How does a protein grip a surface where greasy aromatic rings sit among charges of both signs? It has to cover the rings without stranding a charge away from water. That was the problem posed to a nanobody by our target, a DUF1905 domain-containing protein. All structures and binding effects here were predicted computationally, and none was measured.

The target: MFVFDAELWVWDARRMDTWTFVTLPEDVSDQIRDIATPGAGFGAVKVRVGVGASNWSTSVFPDKQSGCYVLPIKAAVRKKNAIEAGDVVEVTVEVV

The starting nanobody: ELQLVESGGGLVQAGGSLTVSCAASGFPSGPYSAGWSRQAPGKERELVAYIFDGGGAIYEDTVKGRFTISRDNAKNTLYLQMNSLKPEDTAMYYCARPSPTERGKAYWGQGTQVTVSG

Folding the sequences together gives this model.
Amino acid sequence: MFVFDAELWVWDARRMDTWTFVTLPEDVSDQIRDIATPGAGFGAVKVRVGVGASNWSTSVFPDKQSGCYVLPIKAAVRKKNAIEAGDVVEVTVEVV
Amino acid sequence: ELQLVESGGGLVQAGGSLTVSCAASGFPSGPYSAGWSRQAPGKERELVAYIFDGGGAIYEDTVKGRFTISRDNAKNTLYLQMNSLKPEDTAMYYCARPSPTERGKAYWGQGTQVTVSG
Repeated sequence: MFVFDAELWVWDARRMDTWTFVTLPEDVSDQIRDIATPGAGFGAVKVRVGVGASNWSTSVFPDKQSGCYVLPIKAAVRKKNAIEAGDVVEVTVEVV
Repeated sequence: ELQLVESGGGLVQAGGSLTVSCAASGFPSGPYSAGWSRQAPGKERELVAYIFDGGGAIYEDTVKGRFTISRDNAKNTLYLQMNSLKPEDTAMYYCARPSPTERGKAYWGQGTQVTVSG
């Protein structure tokens, strides 16, 4: 299980009902990559995620430009936890 | 100059299928992430599908299982295959790619209209 702080970011400044993301830190991303099946390359990794009051199952996706995983955060999670793009949030991630 | 140009929109019957395309020019070589958004009249633009530079994809819940995002790196083209179309899928469809140089900015095409009649 990994615990880290990450900034919510959006790839388009028009954030109305769009998806936001967090980037997993390099050290966390490296450890998750080591846990994932070695032959899978940089494919998505199934995870259990916690942010504030929300816990859900999803995937983290590799971002080849940064070498880190990216976690999508949907509007429902943001609304429930009163967070928005630009906020720094504590995230828990467990590889399943 | 960085440009994205959508094409392939049109009128289709409910239950039908349509593929829209997005041709990119001027973008750097290499892996890229990209997405499709749509905007119906009087509605806000919503992200429909997103593909990561490593090839994984995510979809808005209402289109999951019906729409498929893909790309052809040799043609520098992004696709959205839309099956089982419904009148509520009627919208202007836009492709977008994040700016290669400016965080928080994206390049958008002009859009292609998809109209689904019952």

Numbering runs sequentially along each chain, without an antibody scheme. Initially, the binder's CDR2 lay against target Trp19, Phe21 and Phe61, while CDR3 met target Trp11 through Ala13. Each variant was built from and compared with the best design so far, the reference.

## Variant 1

D53L/G54Q/G104P was a far poorer predicted binder. In the reference, CDR2 Asp53 hydrogen-bonded to the backbone of target Lys64 and Gln65, and CDR3 Gly104 to that of target Ala13. Leucine and proline might have disrupted these bonds, but no reliable complex emerged to check.

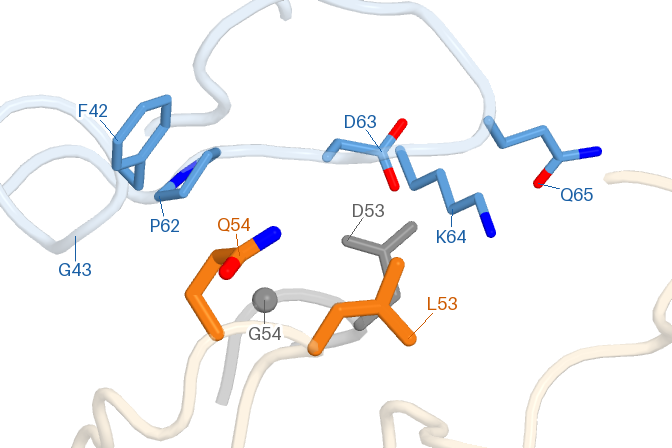
D53L/G54Q near target Asp63, Lys64 and Gln65, with old side chains gray, new ones orange and target residues blue. Here and below, any dashes link polar atoms that lie close in one sampled model; the text counts only contacts that most of the models share.

## Variant 2

I58E/Y59F/R97Y was much less likely to bind, by the model. Binder Ile58 had rested against target Trp19, Phe61 and Pro72, while the other mutated residues made only glancing contact. Glutamate may have suited that patch badly, though the variant could not be placed with confidence.

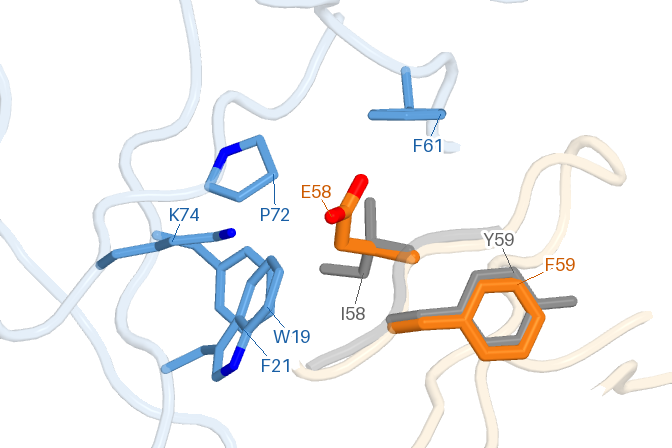
I58E/Y59F laid onto the earlier pose, near target Trp19, Phe61 and Lys74.

## Variant 3

G54A/A57P, both in CDR2, made a poorer predicted binder. Ala54 gained contact with target Lys64, which binder Pro31 lost, and binder Tyr50 left target Phe21. Position 57 still only grazed target Phe61. Both mutations restrict the backbone, perhaps straining the loop.

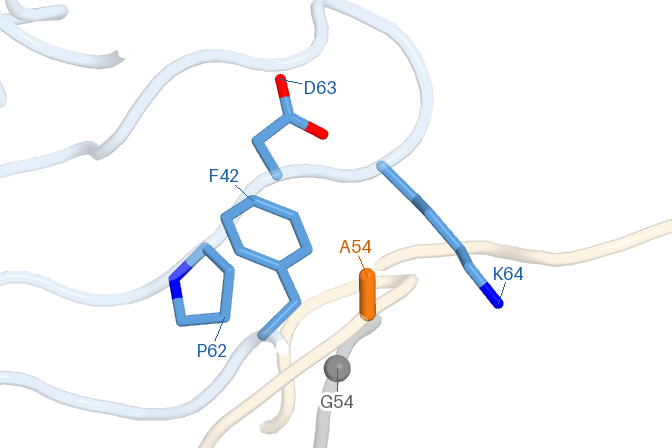
G54A beside target Pro62 and Lys64.

## Variant 4

With D53Y/G54Q, the model again judged binding less likely. Binder Gln54 reached target Phe42 and Pro62, but Tyr53, although still against target Lys64, lacked the aspartate's hydrogen bonds. Added bulk apparently did not repay that loss, and the starting design remained the reference.

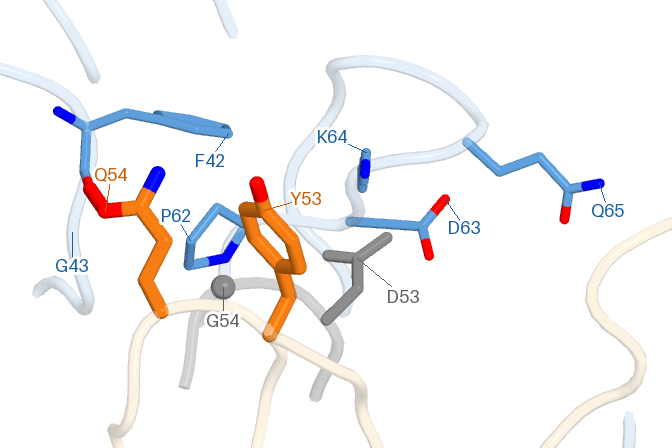
D53Y/G54Q among target Phe42, Pro62 and Lys64.

## Variant 5

Y50V/E102R/G104H was a better predicted binder and became the reference. In CDR2, Val50 kept target Trp11 and exchanged Phe21 for Trp19, suggesting that a compact hydrophobe suited these tryptophans. In CDR3, His104 retained the backbone bond to target Ala13, and position 102 had no lasting contact before or after. No mutation could be credited alone.

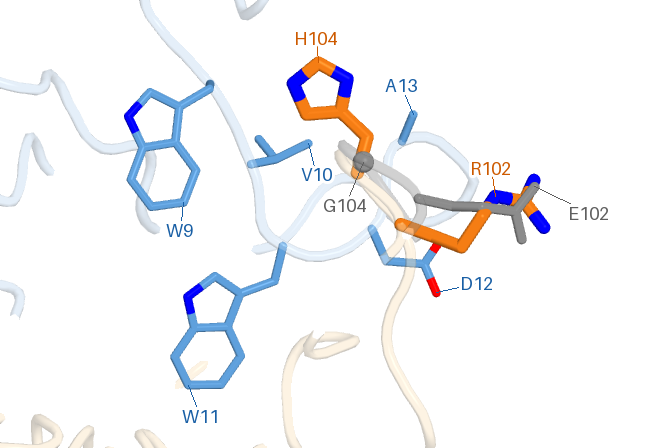
G104H/E102R with target Val10, Trp11 and Ala13.

## Variant 6

I58D/K105Y was more likely to bind, by the model, and was carried forward. Binder Asp58 stayed against target Phe61 and took over the salt bridge to target Lys74 from framework Asp61. In CDR3, Lys105 had sat near the similarly positive target Arg14, whereas tyrosine lay against that arginine and hydrogen-bonded to it. Better charge matching at either site could explain the gain.

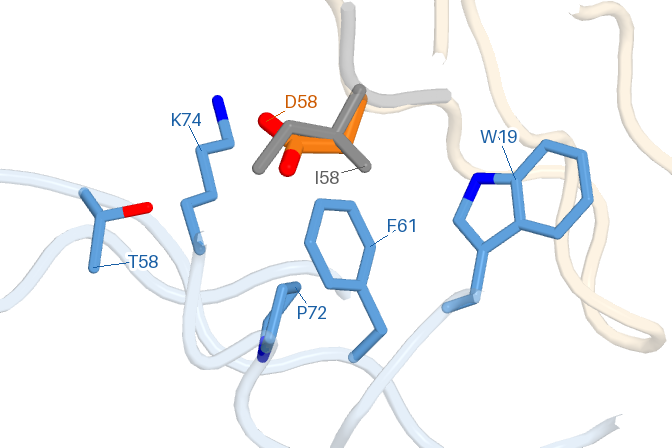
I58D near target Phe61 and Lys74.

## Variant 7

S33D/G35V/G56E gave a much poorer predicted binder, with no trustworthy placement. In CDR1, Ser33 had touched target Trp11 and Gly35 had skimmed Trp11 and Trp19, while CDR2 Gly56 bordered target Phe61. Charge or bulk beside these rings was plausibly unwelcome.

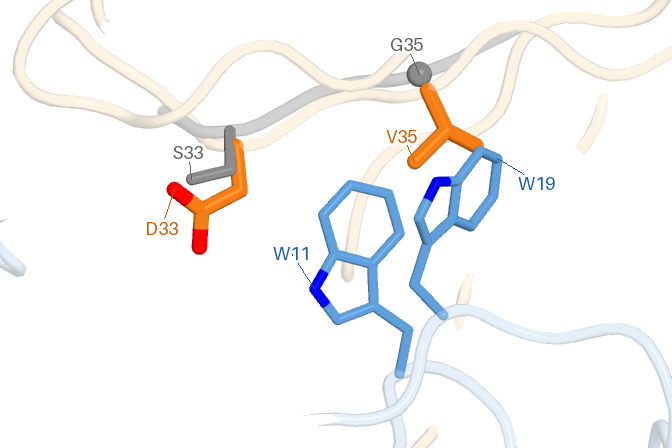
S33D/G35V laid onto the earlier pose, beside target Trp11 and Trp19.

## Variant 8

The model made G54A/D58A/Y105W far less likely to bind. Binder Ala54 touched target Pro62, but Ala58 gave up the bridge to target Lys74, and Trp105 left target Arg14 for Trp11 and Asp12. The new packing seemed a poor exchange for those polar contacts.

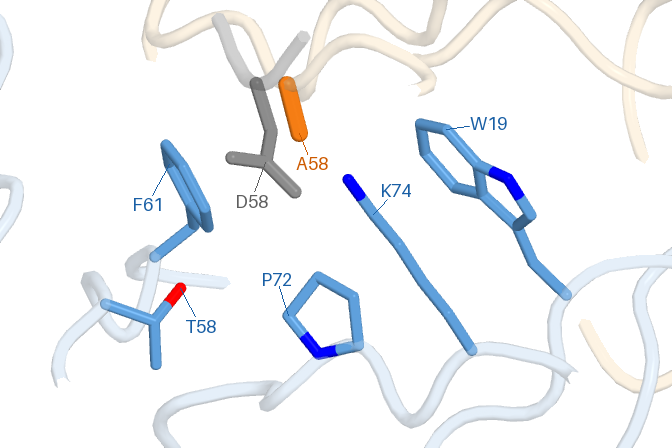
D58A near target Trp19, Phe61 and Lys74.

## Variant 9

V50Y/A57P/D58M was a far poorer predicted binder. Binder Tyr50 kept the target tryptophans and Pro57 remained marginal, while Met58 met target Phe61 and Pro72 without pairing with Lys74. The bridge from framework Asp61 returned, apparently without compensating.

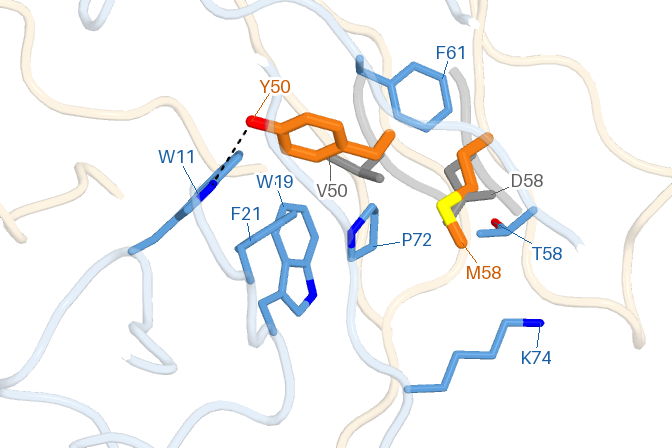
D58M/V50Y with target Trp11, Trp19, Phe61 and Lys74.

## Variant 10

For D53E/D58G/A96Y, modelled binding was much less likely. Glycine removed the binder carboxylate that had paired with target Lys74, and glutamate kept a negative charge where Asp53 had neighboured target Asp63. Replacing CDR3 Ala96 might also have crowded target Trp19. Without a dependable structure, these remained guesses.

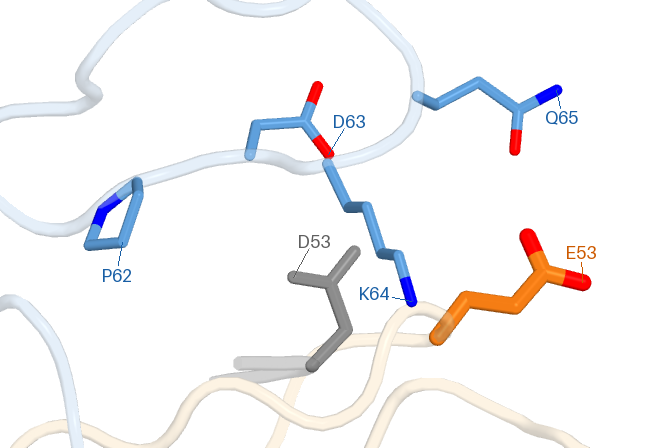
D53E beside target Asp63 and Lys64.

## Variant 11

V50Y/D58I/H104G restored starting residues and yielded a much poorer predicted binder. Binder Tyr50 regained target Phe21, and Ile58 regained target Trp19 and Pro72. However, position 58 lost its salt bridge, and Gly104 lacked histidine's bond to the backbone of target Val10. Recovering those hydrophobic contacts was evidently not enough.

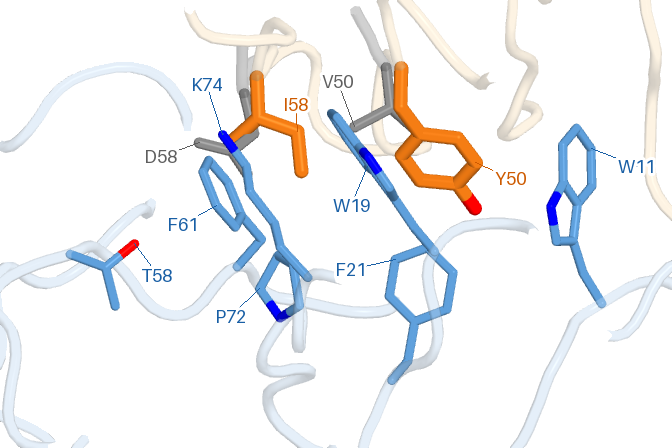
D58I/V50Y with target Trp19, Phe21, Pro72 and Lys74.

## Variant 12

P31S/D53S/H104G was more likely to bind, by the model, and became the reference. Binder Asp53 had faced the like charge of target Asp63. Serine instead hydrogen-bonded to it and to target Gln65, while keeping the bond to the Lys64 backbone. In CDR1, Ser31 traded proline's contact with target Lys64 for a backbone bond to Gln65, and CDR3 Gly104 still held target Ala13. Relief of repulsion was a plausible cause, although it was not isolated.

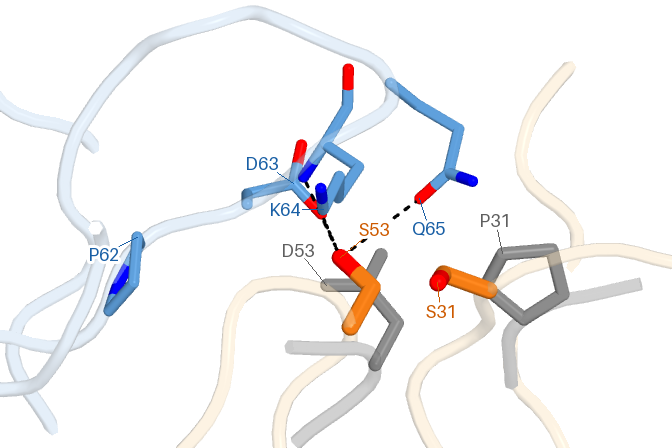
D53S/P31S beside target Asp63, Lys64 and Gln65.

## Variant 13

G55Q/Y59E/P98K produced a far poorer predicted binder. In CDR2, Gln55 gained a backbone bond to target Ala44, but Glu59 lost the one to target Lys74, despite its complementary charge. CDR3 Lys98 still touched target Trp11, though losing proline may have loosened the loop.

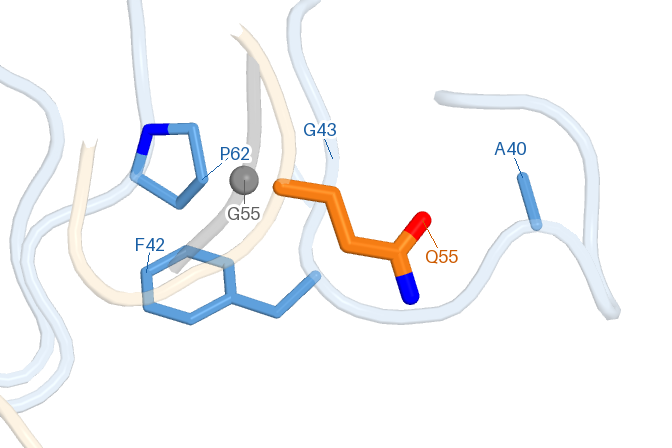
G55Q near target Phe42, Gly43 and Pro62.

## Variant 14

By the model, V50I/G55Y/R103H was much less likely to bind. Binder Ile50 added target Phe21, Tyr55 merely brushed the surface, and His103 lost the salt bridge from CDR3 to target Glu7. That loss may have mattered, as may the accompanying shift in framework contacts.

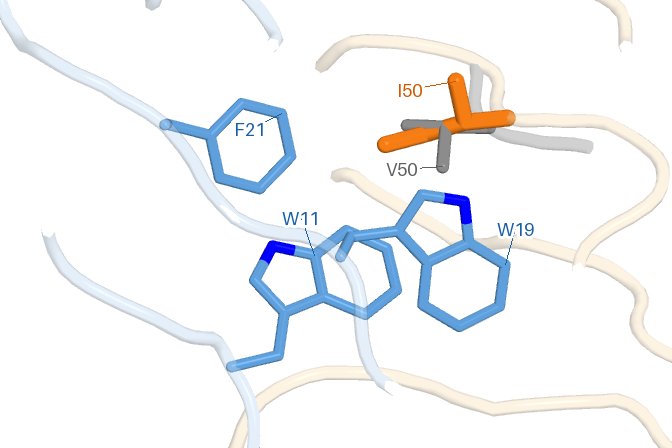
V50I among target Trp11, Trp19 and Phe21.

## Variant 15

F52L/Y59V/P98L was a much poorer predicted binder. Yet binder Leu52 kept target Phe21 and Phe61, Val59 kept its backbone bond to target Lys74, and Leu98 kept target Trp11. These contacts did not explain the result, although others went, including binder Ser31's bond to target Gln65.

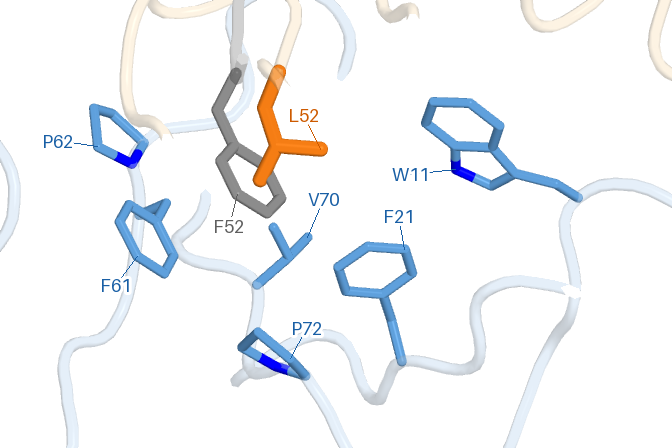
F52L beside target Phe21 and Phe61.

## Variant 16

S53D/D58M/P98S left the nanobody far less likely to bind, by the model. Binder Asp53 again faced target Asp63, Met58 could not pair with target Lys74, and Ser98 let go of target Trp11. Any of these could have contributed, and the reference stood.

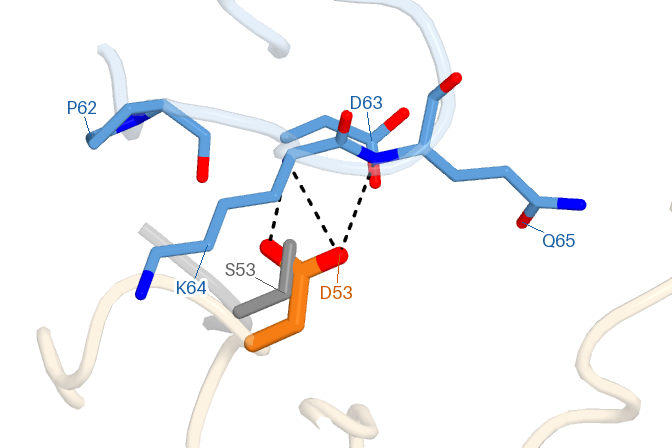
S53D beside target Asp63, Lys64 and Gln65.

## The resulting design

Variant 12 was the best overall, a far better predicted binder than the start, with a confidently modelled interface. It carried P31S/Y50V/D53S/I58D/E102R/K105Y, position 104 having returned to glycine.

Its sequence: ELQLVESGGGLVQAGGSLTVSCAASGFPSGSYSAGWSRQAPGKERELVAVIFSGGGADYEDTVKGRFTISRDNAKNTLYLQMNSLKPEDTAMYYCARPSPTRRGYAYWGQGTQVTVSG

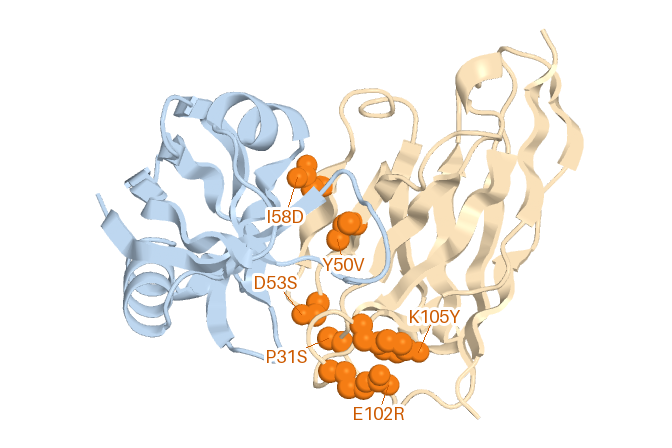
The final complex, with the target pale blue, the binder pale orange and side chains that differ from the start as orange spheres.

So what did this target want? Because mutations always came in groups, each preference is an inference. Over the aromatic core, the predictions favored well-fitted hydrophobes: binder Leu47 and Val50 against target Trp11 and Trp19, Phe52 against target Phe21 and Phe61, and Ala96 and Pro98 against target Trp11.

Around that core, they favored matched polar partners: a small neutral hydrogen-bond donor at binder position 53 for target Asp63, aspartate at 58 for target Lys74, arginine at 103 for target Glu7, and tyrosine at 105 for target Arg14. Charge alone may not suffice, since the variant with glutamate at 58 fared badly.

The predictions went against variants that put acidic or bulky residues at binder position 53, removed Asp58, or replaced the CDR2 glycines at 54 through 56. They favored keeping that turn small, the rings covered and the surrounding charges suitably paired.